Biochemist: A tryptophan on one of the target's helices lies in the middle of this site. The target is a polymerase beta nucleotidyltransferase domain-containing protein from Puniceicoccales, and the design is a 93-residue minibinder.

Target: MSFPKLSNFFEQQSDVCVAFLFGSRARGEAKASDWDFAVCFNGMPGSRLDDLARLERLRAALASVLSSREDCIDLVDLKRAPLNLCITVAEEGEILKGAETLELFRFYQRAWSLQEEFHFRKVNGL

Starting design: SAIEEIARILRESESMDEAAERVLRSPDKRELLEAFVELVRRGEVSLREFQAFHKALLRASFALGSLSVAEALRGFSRKGWEVGEEVLLRKQQ

Here is the predicted structure of the unmutated complex.
């Protein structure tokens, strides 16, 4: 089923340009206990502490919206995430914000370009 | 004609994975992929449909494992991402 409450929440977050739900709840698993979100923030990155504080405030707000404990919310910054996690989000993630945006398009381009290059090199024996 | 053929493949296939396999197994795969990109440029294929088809092509390419297929996918990806960005920038005007 769709997640209109979460989509509405992220639409209120002016500093978030892309948001995904991924993991077991995006796959529709009945016994999921954790929420896994992945986001791209717009604008220039702040200091490391400022970036972490932004993620923590977002996690707390999500926990409130979901009536969940904060330790059940996992939040990933897609601009800092390793490639394999970006690919997982691209493959199974449910888009909550940023459909048809340039930022989402560039996220998919990043996630798939390295995987395509690996495939091409493997087929060529490199 | 390549435009008509890729449109037919998309309509007749039960899934994007089926369509991708049909395209990549075709001797005309490069022409069909170029035609698909043209449908994206024209707005006849949505960017969401483009992304779904691209994912299906990648899956099919890994399964087939041939150089010809890998080269065709690489060409498609380069042009498809350019065209998709152009379409997005027009929409944001």
């Amino acid at each position: 089923m769709s997640f209109p409450k979460l989509s509405n929440f992220f639409e209120q977050q002016s500093d978030v340009c892309v948001a995904f739900l991924f993991g077991s709840r995006a796959r529709g698993e009945a016994k999921a206990s954790d929420w896994d979100f992945a986001v791209c923030f717009n604008g220039m990155p702040g200091s490391r502490l400022d970036d972490l504080a932004r993620l923590e405030r977002l996690r707390a707000a999500l926990a409130s919206v979901l009536s969940s404990r904060e330790d059940c919310i996992d939040l990933v910054d897609l601009k800092r995430a390793p490639l394999n996690l970006c690919i997982t989000v691209a493959e199974e993630g449910e888009i909550l914000k940023g459909a048809e945006t340039l930022e989402l398009f560039r996220f998919y381009q990043r996630a798939w370009s390295l995987q395509e290059e690996f495939h091409f090199r493997k087929v060529n024996g490199l | 004609s390549a435009i008509e053929e890729i449109a037919r493949i998309l309509r007749e296939s039960e899934s994007m994975d089926e369509a991708a396999e049909r395209v990549l197994r075709s001797p005309d795969k490069r022409e069909l992929l170029e035609a698909f990109v043209e449908l994206v440029r024209r707005g006849e294929v949505s960017l969401r449909e483009f992304q779904a088809f691209h994912k299906a092509l990648l899956r099919a390419s890994f399964a087939l494992g041939s150089l010809s297929v890998a080269e065709a996918l690489r060409g498609f990806s380069r042009k498809g991402w350019e065209v998709g960005e152009e379409v997005l920038l027009r929409k944001q005007q």

Structural biologist: That tryptophan is the target's W112, and the binder approaches it with helices 4 and 5. Every structure and outcome here is a computed prediction, untested by experiment.

Biochemist: Each round changes the incumbent, the best design so far. What does S77Y on helix 5 do?

Structural biologist: It ranks worse. The binder's S77 hydrogen-bonds to the target's E116, and with tyrosine the complex cannot be placed reliably. A large, rigid ring may not fit there. Serine stays.

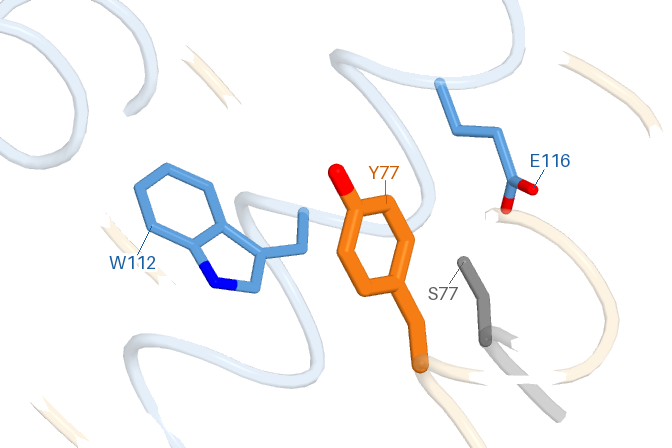
S77Y beside target W112 and E116, with the old side chain gray, the new one orange and target residues blue. Dashes in these pictures mark polar contacts in a single prediction; the text follows the consensus of the predictions, so the two can differ.

Biochemist: And Q92R, near the binder's C-terminus?

Structural biologist: The ranking is essentially unchanged. Glutamine only grazes the target's T101 and L102, and arginine only grazes L102, so the position seems peripheral. The incumbent stands.

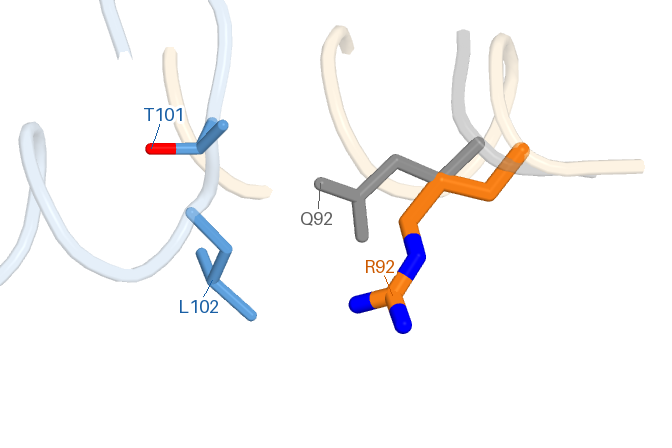
Q92R with target T101 and L102.

Biochemist: What about K55R, on helix 4?

Structural biologist: Predicted affinity increases, and the change is kept. Lysine lies against the target's W112 and hydrogen-bonds to the E91 backbone. Arginine retains W112, forms a salt bridge with E91 and hydrogen-bonds to the target's Q115. Its broad guanidinium group can serve several partners at once, which may explain the gain.

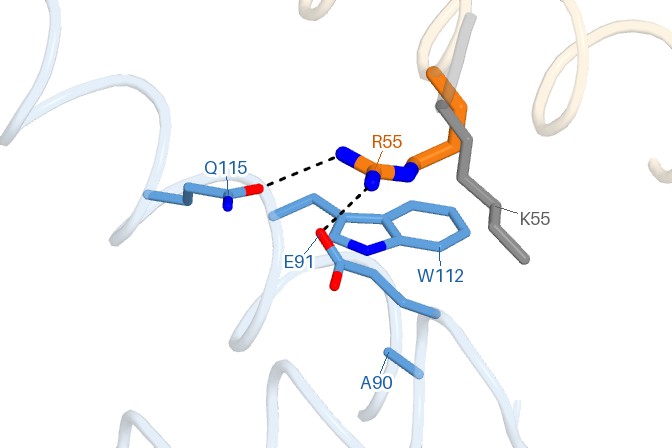
K55R with target A90, E91, W112 and Q115.

Biochemist: How does W81F on helix 5 fare?

Structural biologist: It is predicted to destabilize the complex, so tryptophan stays. The indole spans the target's F105, Y108, Q109 and W112, whereas phenylalanine no longer reaches W112. The binder's E85 also loses its salt bridge to the target's R106. The larger ring seems to fill this surface better.

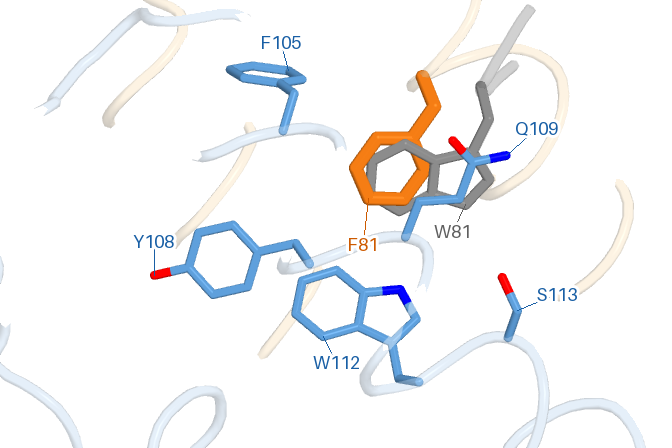
W81F with target F105, Y108, Q109, W112 and S113.

Biochemist: Then L73H+E85Q+Q92N, all on helix 5?

Structural biologist: That ranks far worse and is dropped. In the incumbent, positions 73 and 92 merely brush the target, while E85 touches its L102 and pairs with its R106. Losing that charge is a plausible cause, but the changes come together and yield no dependable structure.

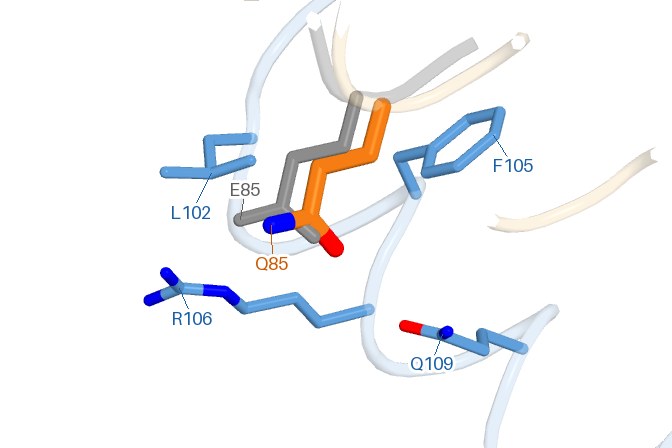
E85Q with target L102, F105, R106 and Q109.

Biochemist: And W81S+E85L+L88N?

Structural biologist: Predicted affinity is far lower, with no trustworthy docking, and the incumbent remains. The changes remove the indole, the acid facing the target's R106, and a leucine resting on the target's L102 and F105. Small polar residues probably cover that hydrophobic surface poorly, though no single change can be blamed.

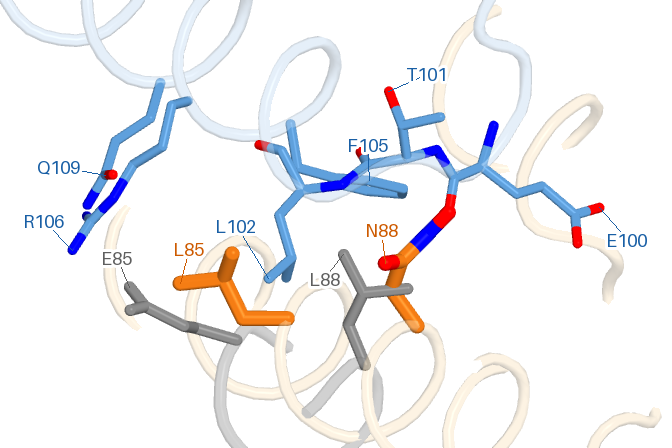
L88N and E85L with target E100, T101, L102, F105, R106 and Q109.

Biochemist: What happens with R74E, also on helix 5?

Structural biologist: It ranks worse, so arginine is retained. The binder's R74 forms a salt bridge with the target's E117, lies along F120 and makes a backbone hydrogen bond with E116. The variant's placement is uncertain, but glutamate would presumably be repelled by those acids.

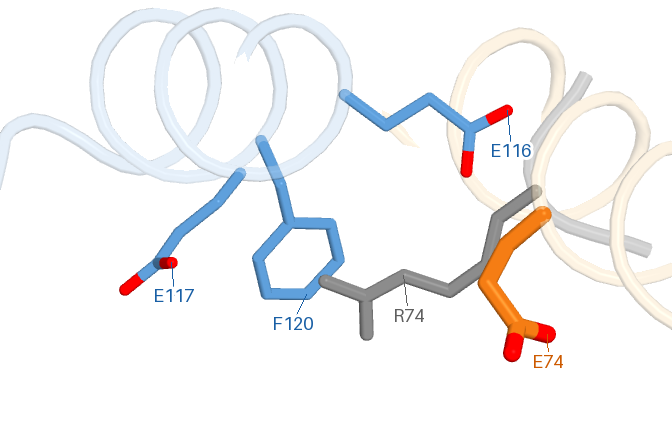
R74E with target E116, E117 and F120.

Biochemist: And L67M, early in that helix?

Structural biologist: Predicted affinity holds about level, and leucine stays. Leucine touches the target's V123, while methionine touches N124 instead. That looks like an even trade at the edge of the site.

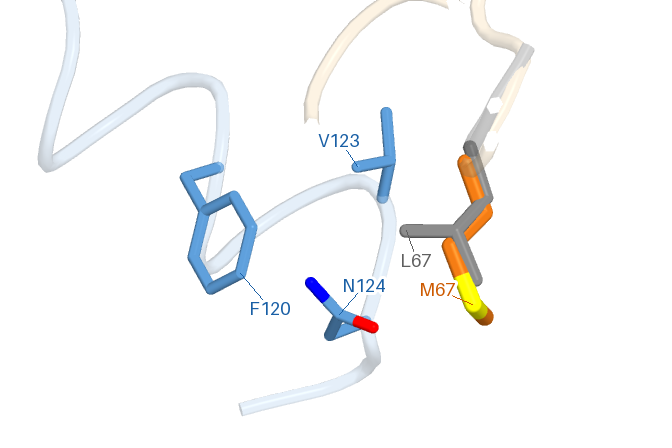
L67M with target F120, V123 and N124.

Biochemist: What does E85R do?

Structural biologist: It is predicted to destabilize the complex greatly and is discarded. No reliable arrangement emerges, but the change puts a positive charge where glutamate pairs with the target's R106, so repulsion is a reasonable guess.

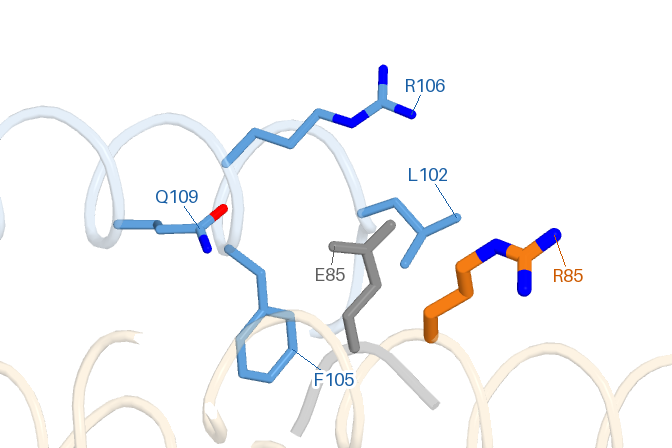
E85R with target L102, F105, R106 and Q109.

Biochemist: And E85Y?

Structural biologist: That also ranks far worse, again without a settled structure. Tyrosine is neutral, so repulsion cannot explain both results. The shared loss is the acid that pairs with the target's R106, though bulk may matter too. Glutamate stays.

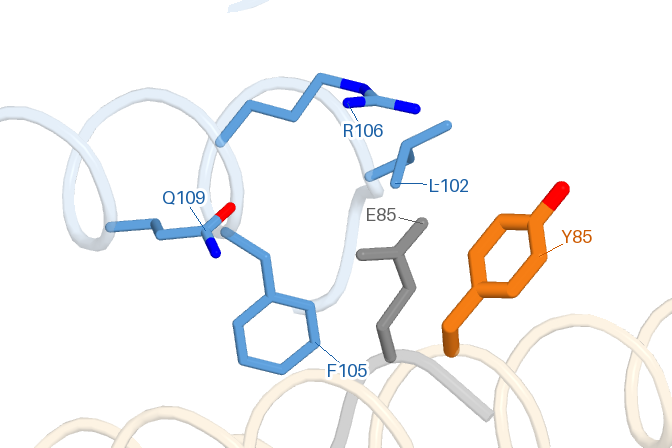
E85Y with target L102, F105, R106 and Q109.

Biochemist: What about Q51Y, on helix 4?

Structural biologist: Predicted affinity is far higher, making this the incumbent. Glutamine touches only the target's F105, whereas tyrosine nestles among L104, F105, Y108 and W112. A ring probably suits this aromatic patch by burying more nonpolar surface. The binder's R48 also gains contact with the target's I95, and its R55 swaps the hydrogen bond to Q115 for one to the A90 backbone.

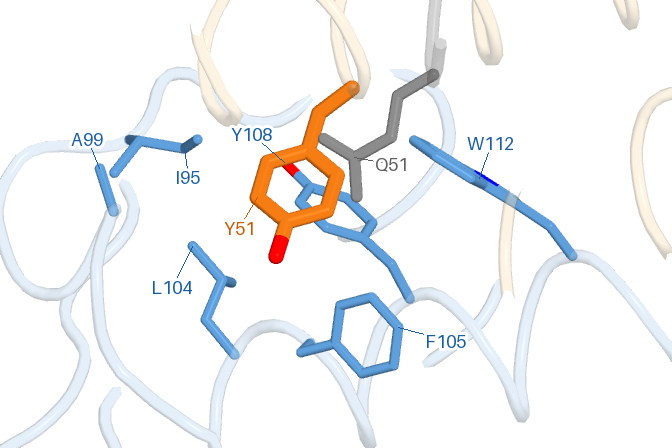
Q51Y with target I95, A99, L104, F105, Y108 and W112.

Biochemist: How about F62V+R74E+E85Q, across both helices?

Structural biologist: The combination ranks far worse and is set aside. The binder's F62 covers the target's Q115 and H119, while valine scarcely reaches H119. Glutamate at 74 has no stable partner, giving up the target's E117 and F120. Glutamine at 85 keeps the target's F105 but loses the R106 salt bridge. This fits the earlier results at 74 and 85, leaving valine's share unknown.

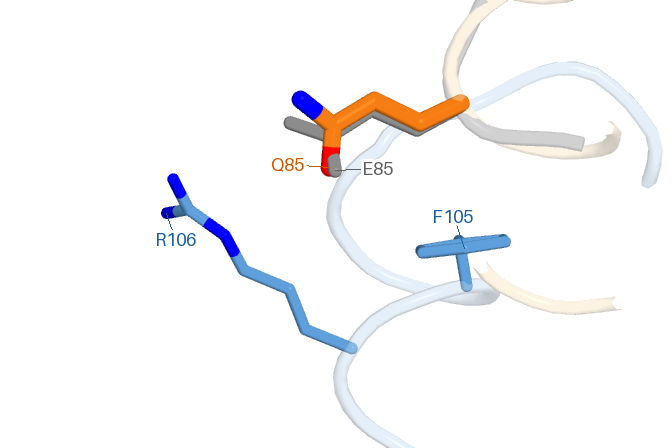
E85Q with target F105 and R106.

Biochemist: And L58M, on helix 4?

Structural biologist: It ranks about the same, so the incumbent holds. Both side chains lie against the target's W112, Q115 and E116, and nearby hydrogen bonds rearrange without evident benefit.

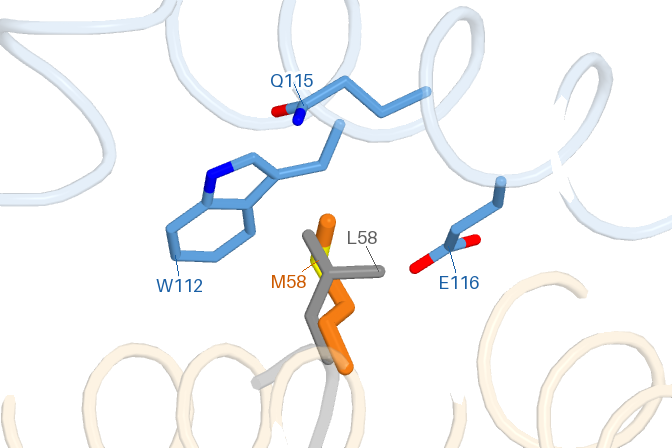
L58M with target W112, Q115 and E116.

Biochemist: What comes of L58I+L73W+S77E?

Structural biologist: Predicted affinity hardly moves, and none is adopted. Isoleucine retains only the target's W112, while tryptophan extends position 73 from the target's E116 to Q115 and H119. Glutamate at 77 still touches E116 but hydrogen-bonds to the target's S113 instead. Gains and losses may cancel. In this company, at least, position 77 accepts something larger than serine.

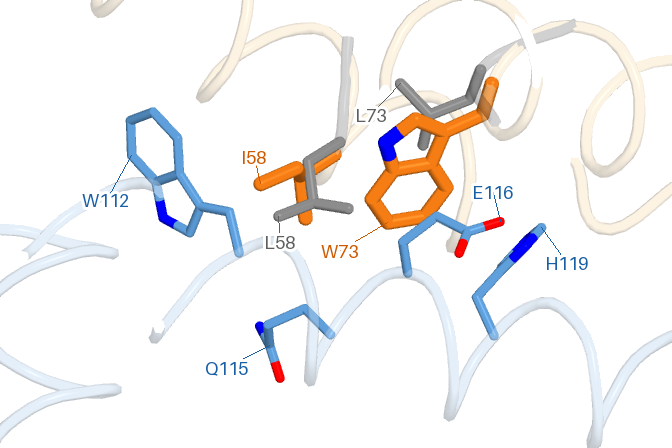
L73W and L58I with target W112, Q115, E116 and H119.

Biochemist: And L47M+H54K+L58K, all on helix 4?

Structural biologist: Together they are predicted to stabilize the complex, and all are carried forward. Leucine at 47 skims the target's A99 and E100, whereas methionine settles against E100 and F105. At 54, lysine turns a hydrogen bond with the target's E116 into a salt bridge. At 58, it leaves the target's Q115, keeps E116 and adds a salt bridge with E91. Both lysines still touch W112. A nonpolar stem with a charged tip seems suited to a ring flanked by acids, but the credit belongs to the set.

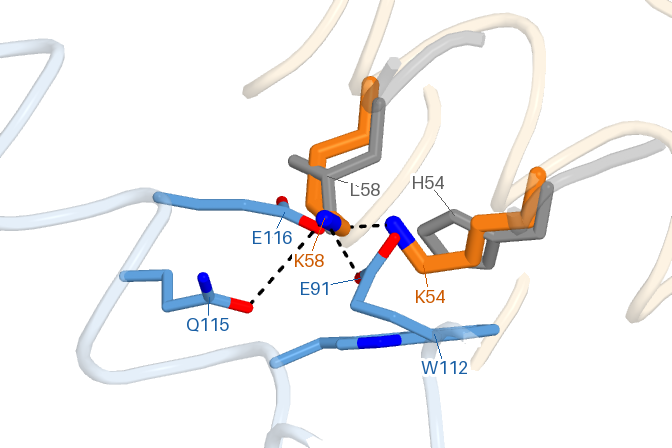
L58K and H54K with target E91, W112, Q115 and E116.

Biochemist: What does K58F do?

Structural biologist: The ranking is about even, and lysine stays. Phenylalanine gives up the target's E91 and W112, keeps E116 and reaches Q115 and H119. The salt bridge from 58 therefore appears replaceable.

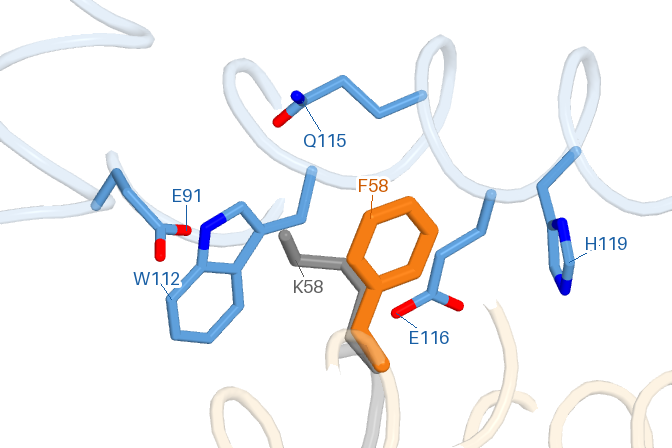
K58F with target E91, W112, Q115, E116 and H119.

Biochemist: Which design comes out on top?

Structural biologist: The one carrying L47M+Q51Y+H54K+K55R+L58K. It ranks far better than the start, with a confidently predicted interface.

Final design: SAIEEIARILRESESMDEAAERVLRSPDKRELLEAFVELVRRGEVSMREFYAFKRALKRASFALGSLSVAEALRGFSRKGWEVGEEVLLRKQQ

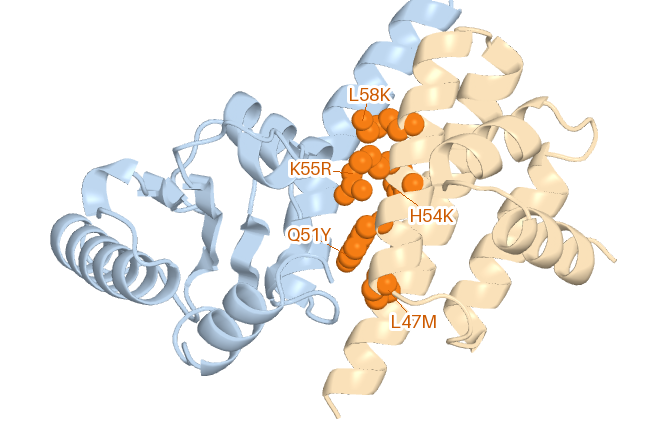
The whole final complex, with the target pale blue, the binder pale orange and side chains that differ from the start as orange spheres.

Biochemist: So what does this target want from a binder?

Structural biologist: The predictions favor large aromatics against the target's F105, Y108 and W112, namely tyrosine at binder position 51 and tryptophan at 81, with M47 and L88 alongside. They also favor matched charges: binder E85 opposite the target's R106, R74 opposite E117, and R55 near E91, plus K54 opposite E116, though that change is only seen in combination.

Binder position 58 tolerates varied side chains, and the changes at 67 and 92 alone make little difference. The predictions argue against shrinking the ring at 81, putting tyrosine at 77, reversing the charge at 74 and, especially, replacing the acid at 85.